# Nanobody side chains at the surface of eIF4E

The target is eukaryotic translation initiation factor 4E (eIF4E): MPGCDYSLFKDGIEPMWEDEKNKRGGRWLITLNKQQRRSDLDRFWLETLLCLIGESFDDYSDDVCGAVVNVRAKGDKIAIWTTECENREAVTHIGRVYKERLGLPPKMVIGYQSHADTATKSGSTTKNRFVV

The starting binder is a nanobody: QLQLVETGGGLVKPGGSLRLSCVVSGFTPGLYADAWVRQAPGKELEWVSSIRSKYGSIYYEDSVKGRFTISTDNAKNTLYLQMSSLKPEDTAVYYCARLELPSSLYLTIHWGQGTQVTVSS

This is the structural model for those sequences.
Amino acid sequence: MPGCDYSLFKDGIEPMWEDEKNKRGGRWLITLNKQQRRSDLDRFWLETLLCLIGESFDDYSDDVCGAVVNVRAKGDKIAIWTTECENREAVTHIGRVYKERLGLPPKMVIGYQSHADTATKSGSTTKNRFVV
Amino acid sequence: QLQLVETGGGLVKPGGSLRLSCVVSGFTPGLYADAWVRQAPGKELEWVSSIRSKYGSIYYEDSVKGRFTISTDNAKNTLYLQMSSLKPEDTAVYYCARLELPSSLYLTIHWGQGTQVTVSS
């Protein structure tokens, strides 16, 4: 399990940021601590997959490219990837709906990072383009 | 081995009601979701509604909100879709599905055979 990646992407989109549909985009990132692996990982991932399959983001579902889960000894990550990081309305709508679907507390903040910014950062935390 | 069997489809006039049932035979030990998915003639699959096994969260596609109600009867291992205020646009084959993450993060979908719903004058 640790060291594993799983992804689900729309037909014709490769699960890498260099894909034409991904390279100008970014991701809403959920970071889980070690305790959350047992309690939250499967539940959050199932909900994430249901959001993708069910096209749960209304008019902005077309901006969604896919989702990725990274299982690591240091902590797990789940993300929904979108196609265009400058589509502010689409990105913020997707983030707000996603946060609600995961059942996260309203006061908890999650961040959106562009793939380009993530690719250029070395040894530092990528800045969030948006937060919800 | 899971088997899902839908019943309750049929012909109904606009504004009418139907209740679909899906009996699930077999056991799913982990976390899962049950869903209704429909396919209208010449169109792609549309995920209508879903309900989660453990925490009970419910989702509806916008076009059916307020008209359709998903529910379960755990004692009978049965999933329901109560449809009211039916429109011609609701005409489709309706499938029930169970979505699970068995031992890994891989999604497995088990499908029923489908039941026809026709809404016509």

The site centres on a helical stretch of the target, where hydrophobic Trp45, Leu46, Leu49, Leu50 and Ile53 lie among charged Asp42, Arg43 and Glu47. Target Tyr6 and Val69 contribute from strands, and Arg101 from another helix. The binder meets this surface with its three variable loops, CDR1 to CDR3, and part of its framework. Residues are numbered sequentially along each chain, without an antibody numbering scheme.

Every structure and binding outcome here is computed, and nothing has been measured. Each mutant is made from the best design so far, called the parent, and compared with it.

## The three CDR loops

What does S103K do in CDR3, where binder Ser103 only grazes target Met1? The mutant is predicted to bind more tightly and becomes the parent. Lys103 has no lasting contact with the target, although binder Leu105 now rests against target Asp42. The effect may be indirect, since the lysine's own contacts do not explain it.

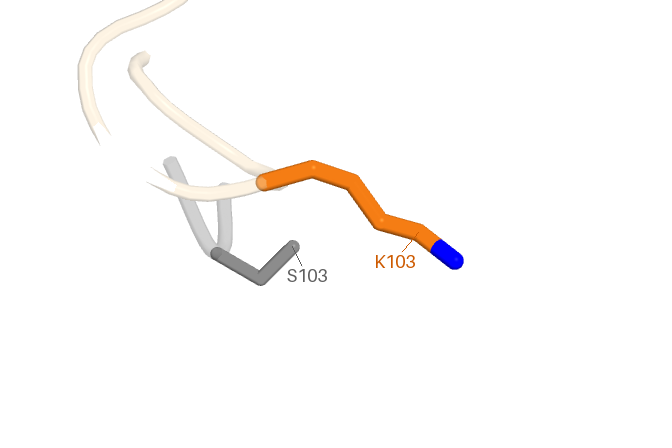
S103K is shown with the old side chain in gray and the new one in orange, with no target residue (blue in other close-ups) near enough to draw. Each close-up shows one of several predicted models, with close polar atoms joined by dashes; a bond that most other predictions lack is treated as absent in the text.

Binder Tyr55 in CDR2 lies against target Arg43, so what follows from Y55P? Predicted binding is about the same, and the parent stays. Proline makes no steady contact with the target, which suggests that the tyrosine's packing is dispensable here.

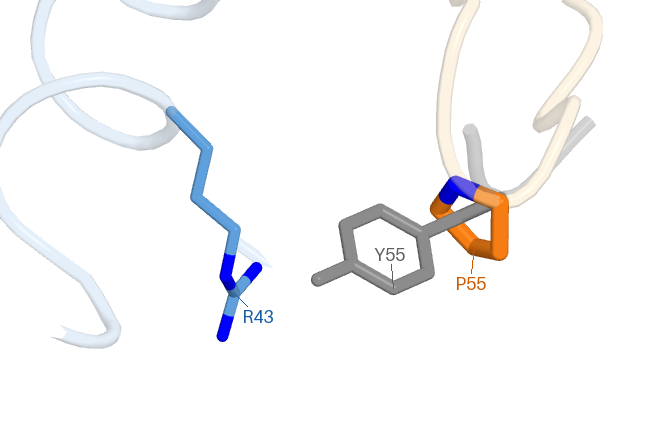
Y55P is shown beside target Arg43.

How does L107W fare in CDR3, where binder Leu107 touches target Leu49? This mutant is predicted to bind far more weakly and is set aside. It cannot be placed reliably on the target, so its contacts are unknown. A plausible reading is that tryptophan is too bulky for the space that leucine fills.

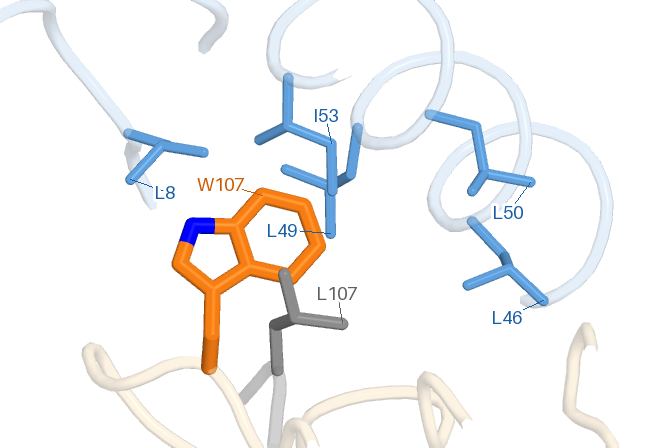
L107W is laid onto the parent's pose, with target Leu8, Leu46, Leu49, Leu50 and Ile53.

In CDR1, binder Leu31 meets target Asp42, Arg43 and Leu46; what happens with L31I? The edit leaves predicted binding essentially unchanged and is not kept. Isoleucine, which branches closer to the backbone, touches only target Arg43. The exact shape of this hydrophobic side chain seems to matter little.

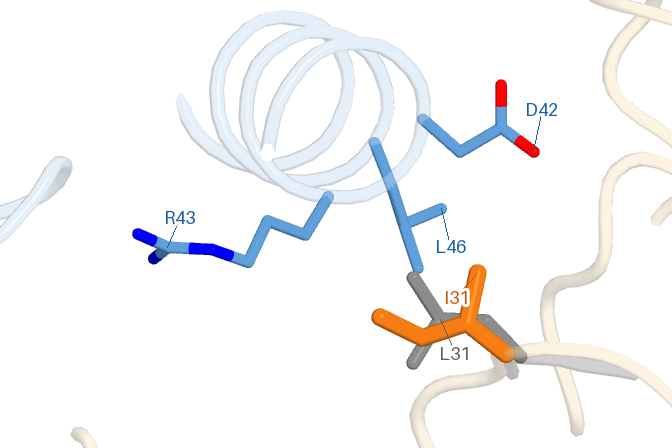
L31I appears with target Asp42, Arg43 and Leu46.

## Around target Glu47, Tyr6 and Leu50

Binder Arg52 in CDR2 forms a salt bridge with target Glu47 while sitting near the like charge of target Arg101. What does R52K change? The mutant is predicted to bind more weakly, so the parent stands. Lysine keeps the salt bridge and touches target Leu50, while binder Tyr55 loses contact with target Arg43. Since Y55P gives up that contact at no evident cost, these changes do not clearly explain the result.

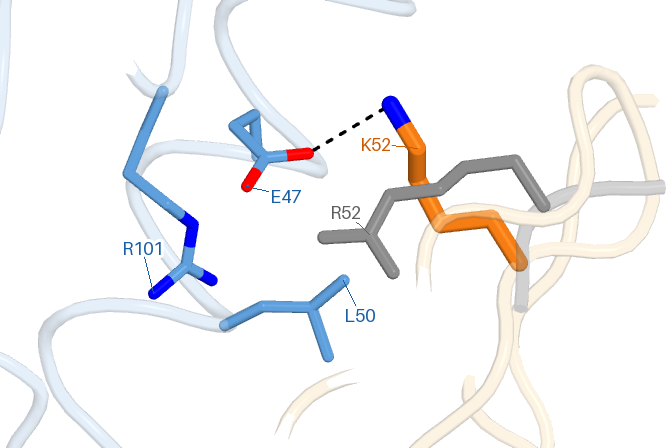
R52K is shown among target Glu47, Leu50 and Arg101.

What comes of S104L, given that binder Ser104 in CDR3 rests on target Tyr6 and hydrogen-bonds to it? Weaker binding is predicted, and serine is retained. Leucine touches target Met1 and Tyr6 and has a backbone hydrogen bond to the latter. It lacks serine's hydroxyl, however, and extra packing may be a poor exchange for a small polar group here.

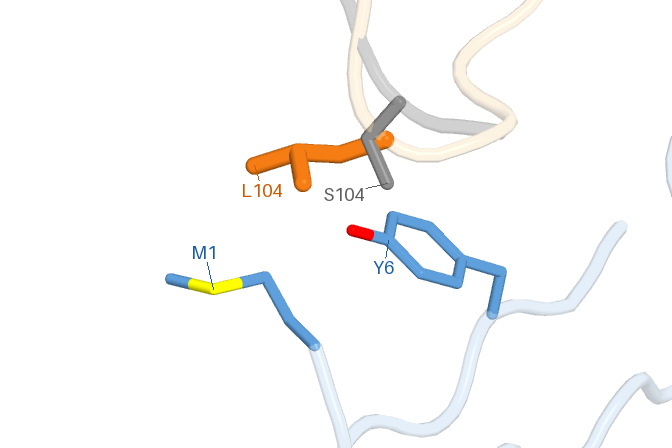
S104L is drawn with target Met1 and Tyr6.

Binder Leu99 in CDR3 sits against target Leu50, so how does L99D turn out? Predicted binding is far weaker, and the edit is dropped. No dependable arrangement of the complex emerges. The likely difficulty is that aspartate's charge must shed water to lie against a hydrophobic surface that offers it no partner.

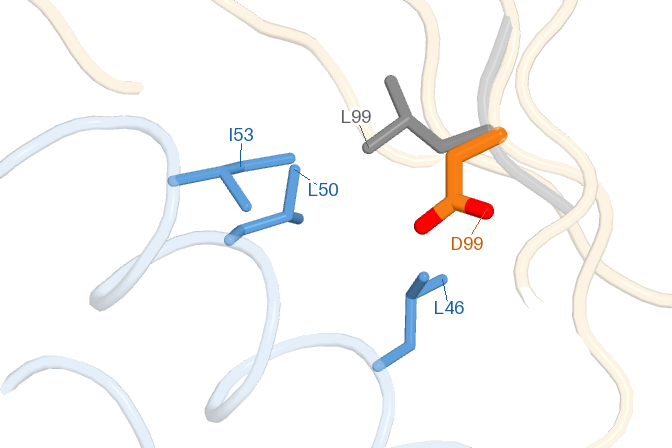
L99D is overlaid on the parent's pose beside target Leu46, Leu50 and Ile53.

What about R52I, which replaces the CDR2 arginine that pairs with target Glu47 and lies near target Arg101? This mutant is predicted to bind more tightly and takes over as parent, carrying S103K+R52I. Isoleucine nestles against target Leu46, Glu47 and Leu50. Binder Ala33 gains contact with target Leu46 and binder Ser57 hydrogen-bonds to target Glu47, while binder Trp47 loses a hydrogen bond to the backbone of target Ile53. Hydrophobic packing and the removal of a positive charge, which lysine retains, probably outweigh the lost salt bridge.

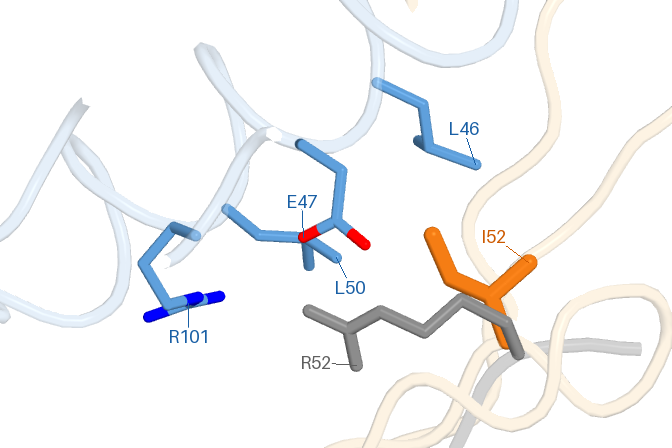
R52I appears with target Leu46, Glu47, Leu50 and Arg101.

With binder Ala33 in CDR1 now touching target Leu46 and Leu50, what does A33I do? The mutant is predicted to bind far more weakly, and alanine stays. The binder no longer has a well-defined position on the target. Alanine's methyl group may already fill the gap, leaving no room for a branched side chain.

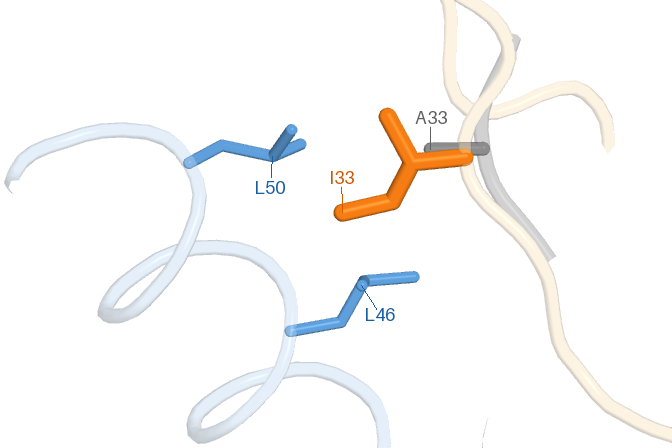
A33I is placed on the parent's pose with target Leu46 and Leu50.

## The target's Trp45 helix and Arg101

Binder Leu101 in CDR3 contacts target Asp42, Trp45 and Leu46; how does L101V compare? It is predicted to bind more weakly and is not carried forward. Valine reaches only target Leu46, and binder Leu105 also loses touch with target Leu41 and Asp42. The shorter side chain appears to loosen the packing along this part of the loop.

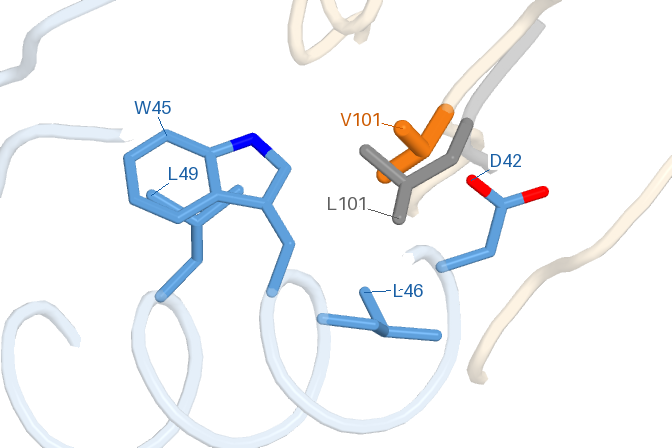
L101V is shown with target Asp42, Trp45, Leu46 and Leu49.

What is the effect of Y59R in CDR2, where binder Tyr59 leans on target Ser56 and Arg101? Tighter binding is predicted, making S103K+R52I+Y59R the parent. Arg59 forms a salt bridge with target Glu47, lies against target Arg101 and hydrogen-bonds to that residue's backbone.

The framework contacts shift too. Binder Val37 meets target Ile53, binder Glu44 meets target Glu55, and binder Leu45 forms a backbone-to-backbone hydrogen bond with that same Glu55. Binder Asp62 is no longer near the like charge of target Asp58, while binder Trp47 and Ser57 give up their contacts with target Ile53 and Glu47, respectively. The gain plausibly reflects both the arginine's polar bonds and this broader adjustment.

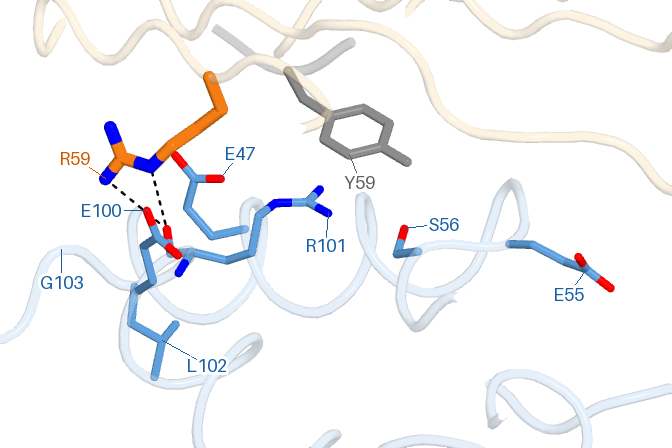
Y59R is drawn with target residues including Glu47, Glu55, Ser56 and Arg101.

Binder Leu99 in CDR3 now lies against target Leu49, Leu50 and Ile53, so what does L99R bring? The mutant is predicted to bind far more weakly and is discarded. As with aspartate, no trustworthy placement is found. That both charges fare so poorly suggests that this position needs a hydrophobic side chain.

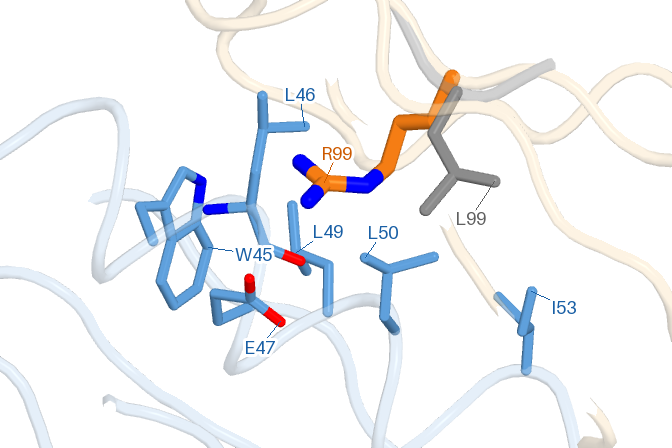
L99R is laid onto the parent's pose among target residues including Leu49, Leu50 and Ile53.

How does L101M play out in CDR3, where binder Leu101 currently touches target Trp45 and Leu46? Predicted binding hardly moves, and the parent is unchanged. Methionine keeps both contacts and adds target Asp42, to which binder Ser104 now hydrogen-bonds. Meanwhile, binder Leu105 leaves target Asp42 and binder Tyr106 leaves target Tyr6. These changes may offset one another, with methionine supplying the reach that valine lacks.

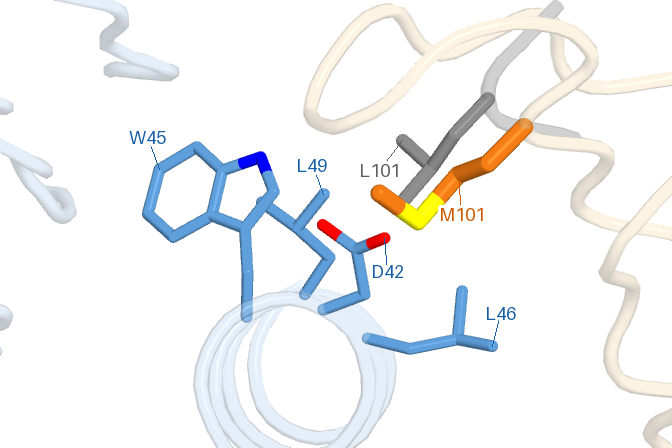
L101M appears beside target Asp42, Trp45, Leu46 and Leu49.

## Binder tyrosines facing target Tyr6 and Arg43

Binder Tyr106 in CDR3 rests against target Tyr6; what results from Y106L? Far weaker binding is predicted, so tyrosine remains. Leucine only brushes target Tyr6, and the framework contacts gained with Y59R disappear. Binder Trp47 and Ser57 recover their earlier contacts, and the charge of binder Arg59 comes close to that of target Arg101. Because L101M loses the Tyr106 packing with little consequence, the wider rearrangement may matter more than that single contact.

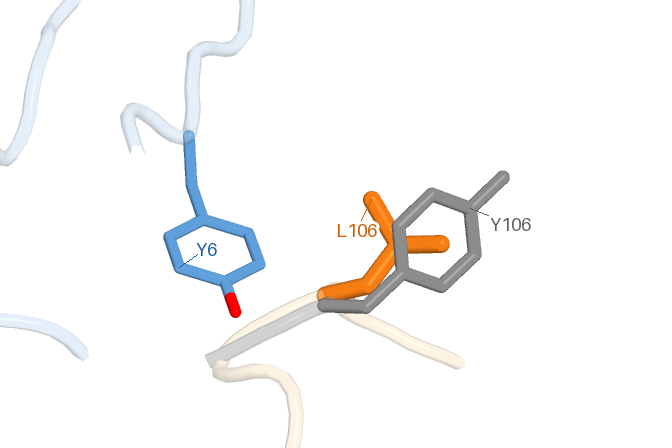
Y106L is shown next to target Tyr6.

What happens with Y55R in CDR2, where binder Tyr55 still lies against target Arg43? This mutant is predicted to bind far more weakly and is not adopted. Arg55 also touches target Arg43, as binder Ile52 now does, and binder Ser57 regains its hydrogen bond to target Glu47. Binder Ala33 and Val37 lose their contacts with target Leu50 and Ile53, respectively. Target Glu55 loses its backbone hydrogen bond with binder Trp47 and sits near the like charge of binder Glu44. Since proline is tolerated in an earlier parent, a positive charge beside target Arg43 is a likelier cause than the missing ring.

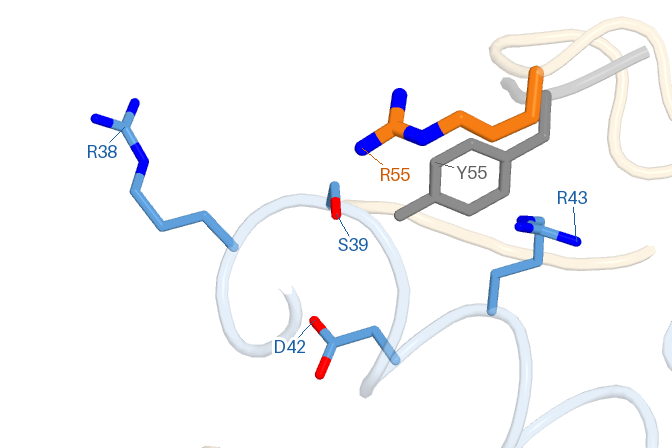
Y55R is drawn with target Arg38, Ser39, Asp42 and Arg43.

## The whole interface

The best design of the series carries S103K+R52I+Y59R and is predicted to bind far more tightly than the start, with a confidently modelled interface.

Its sequence is: QLQLVETGGGLVKPGGSLRLSCVVSGFTPGLYADAWVRQAPGKELEWVSSIISKYGSIRYEDSVKGRFTISTDNAKNTLYLQMSSLKPEDTAVYYCARLELPKSLYLTIHWGQGTQVTVSS

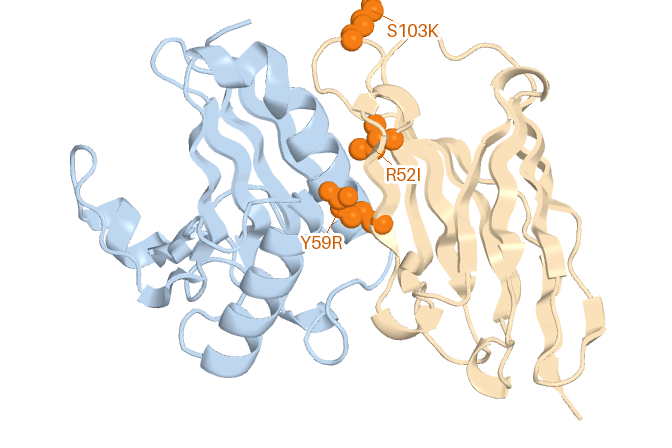
The final complex shows the target in pale blue and the binder in pale orange, with side chains that differ from the start as orange spheres.

The predictions favor a fitted hydrophobic surface over the target's helix from Trp45 to Ile53, supplied by binder Ala33, Ile52, Leu99, Leu101, Leu105 and Leu107. Size appears to matter: binder position 33 does best small, 101 needs the reach of leucine or methionine, and 107 prefers leucine to tryptophan. At binder position 52, isoleucine is favored over arginine or lysine.

Around that core, the predictions favor an arginine at binder position 59 to pair with target Glu47, and a small polar Ser104 and aromatic Tyr106 in the binder beside target Tyr6. Lysine is preferred to serine at binder position 103 for reasons that remain unclear, while 31 accepts isoleucine and 55 accepts proline. The binder changes they argue against are charge at 99, arginine at 55, extra bulk at 33 or 107, a shorter side chain at 101, and leucine at 104 or 106.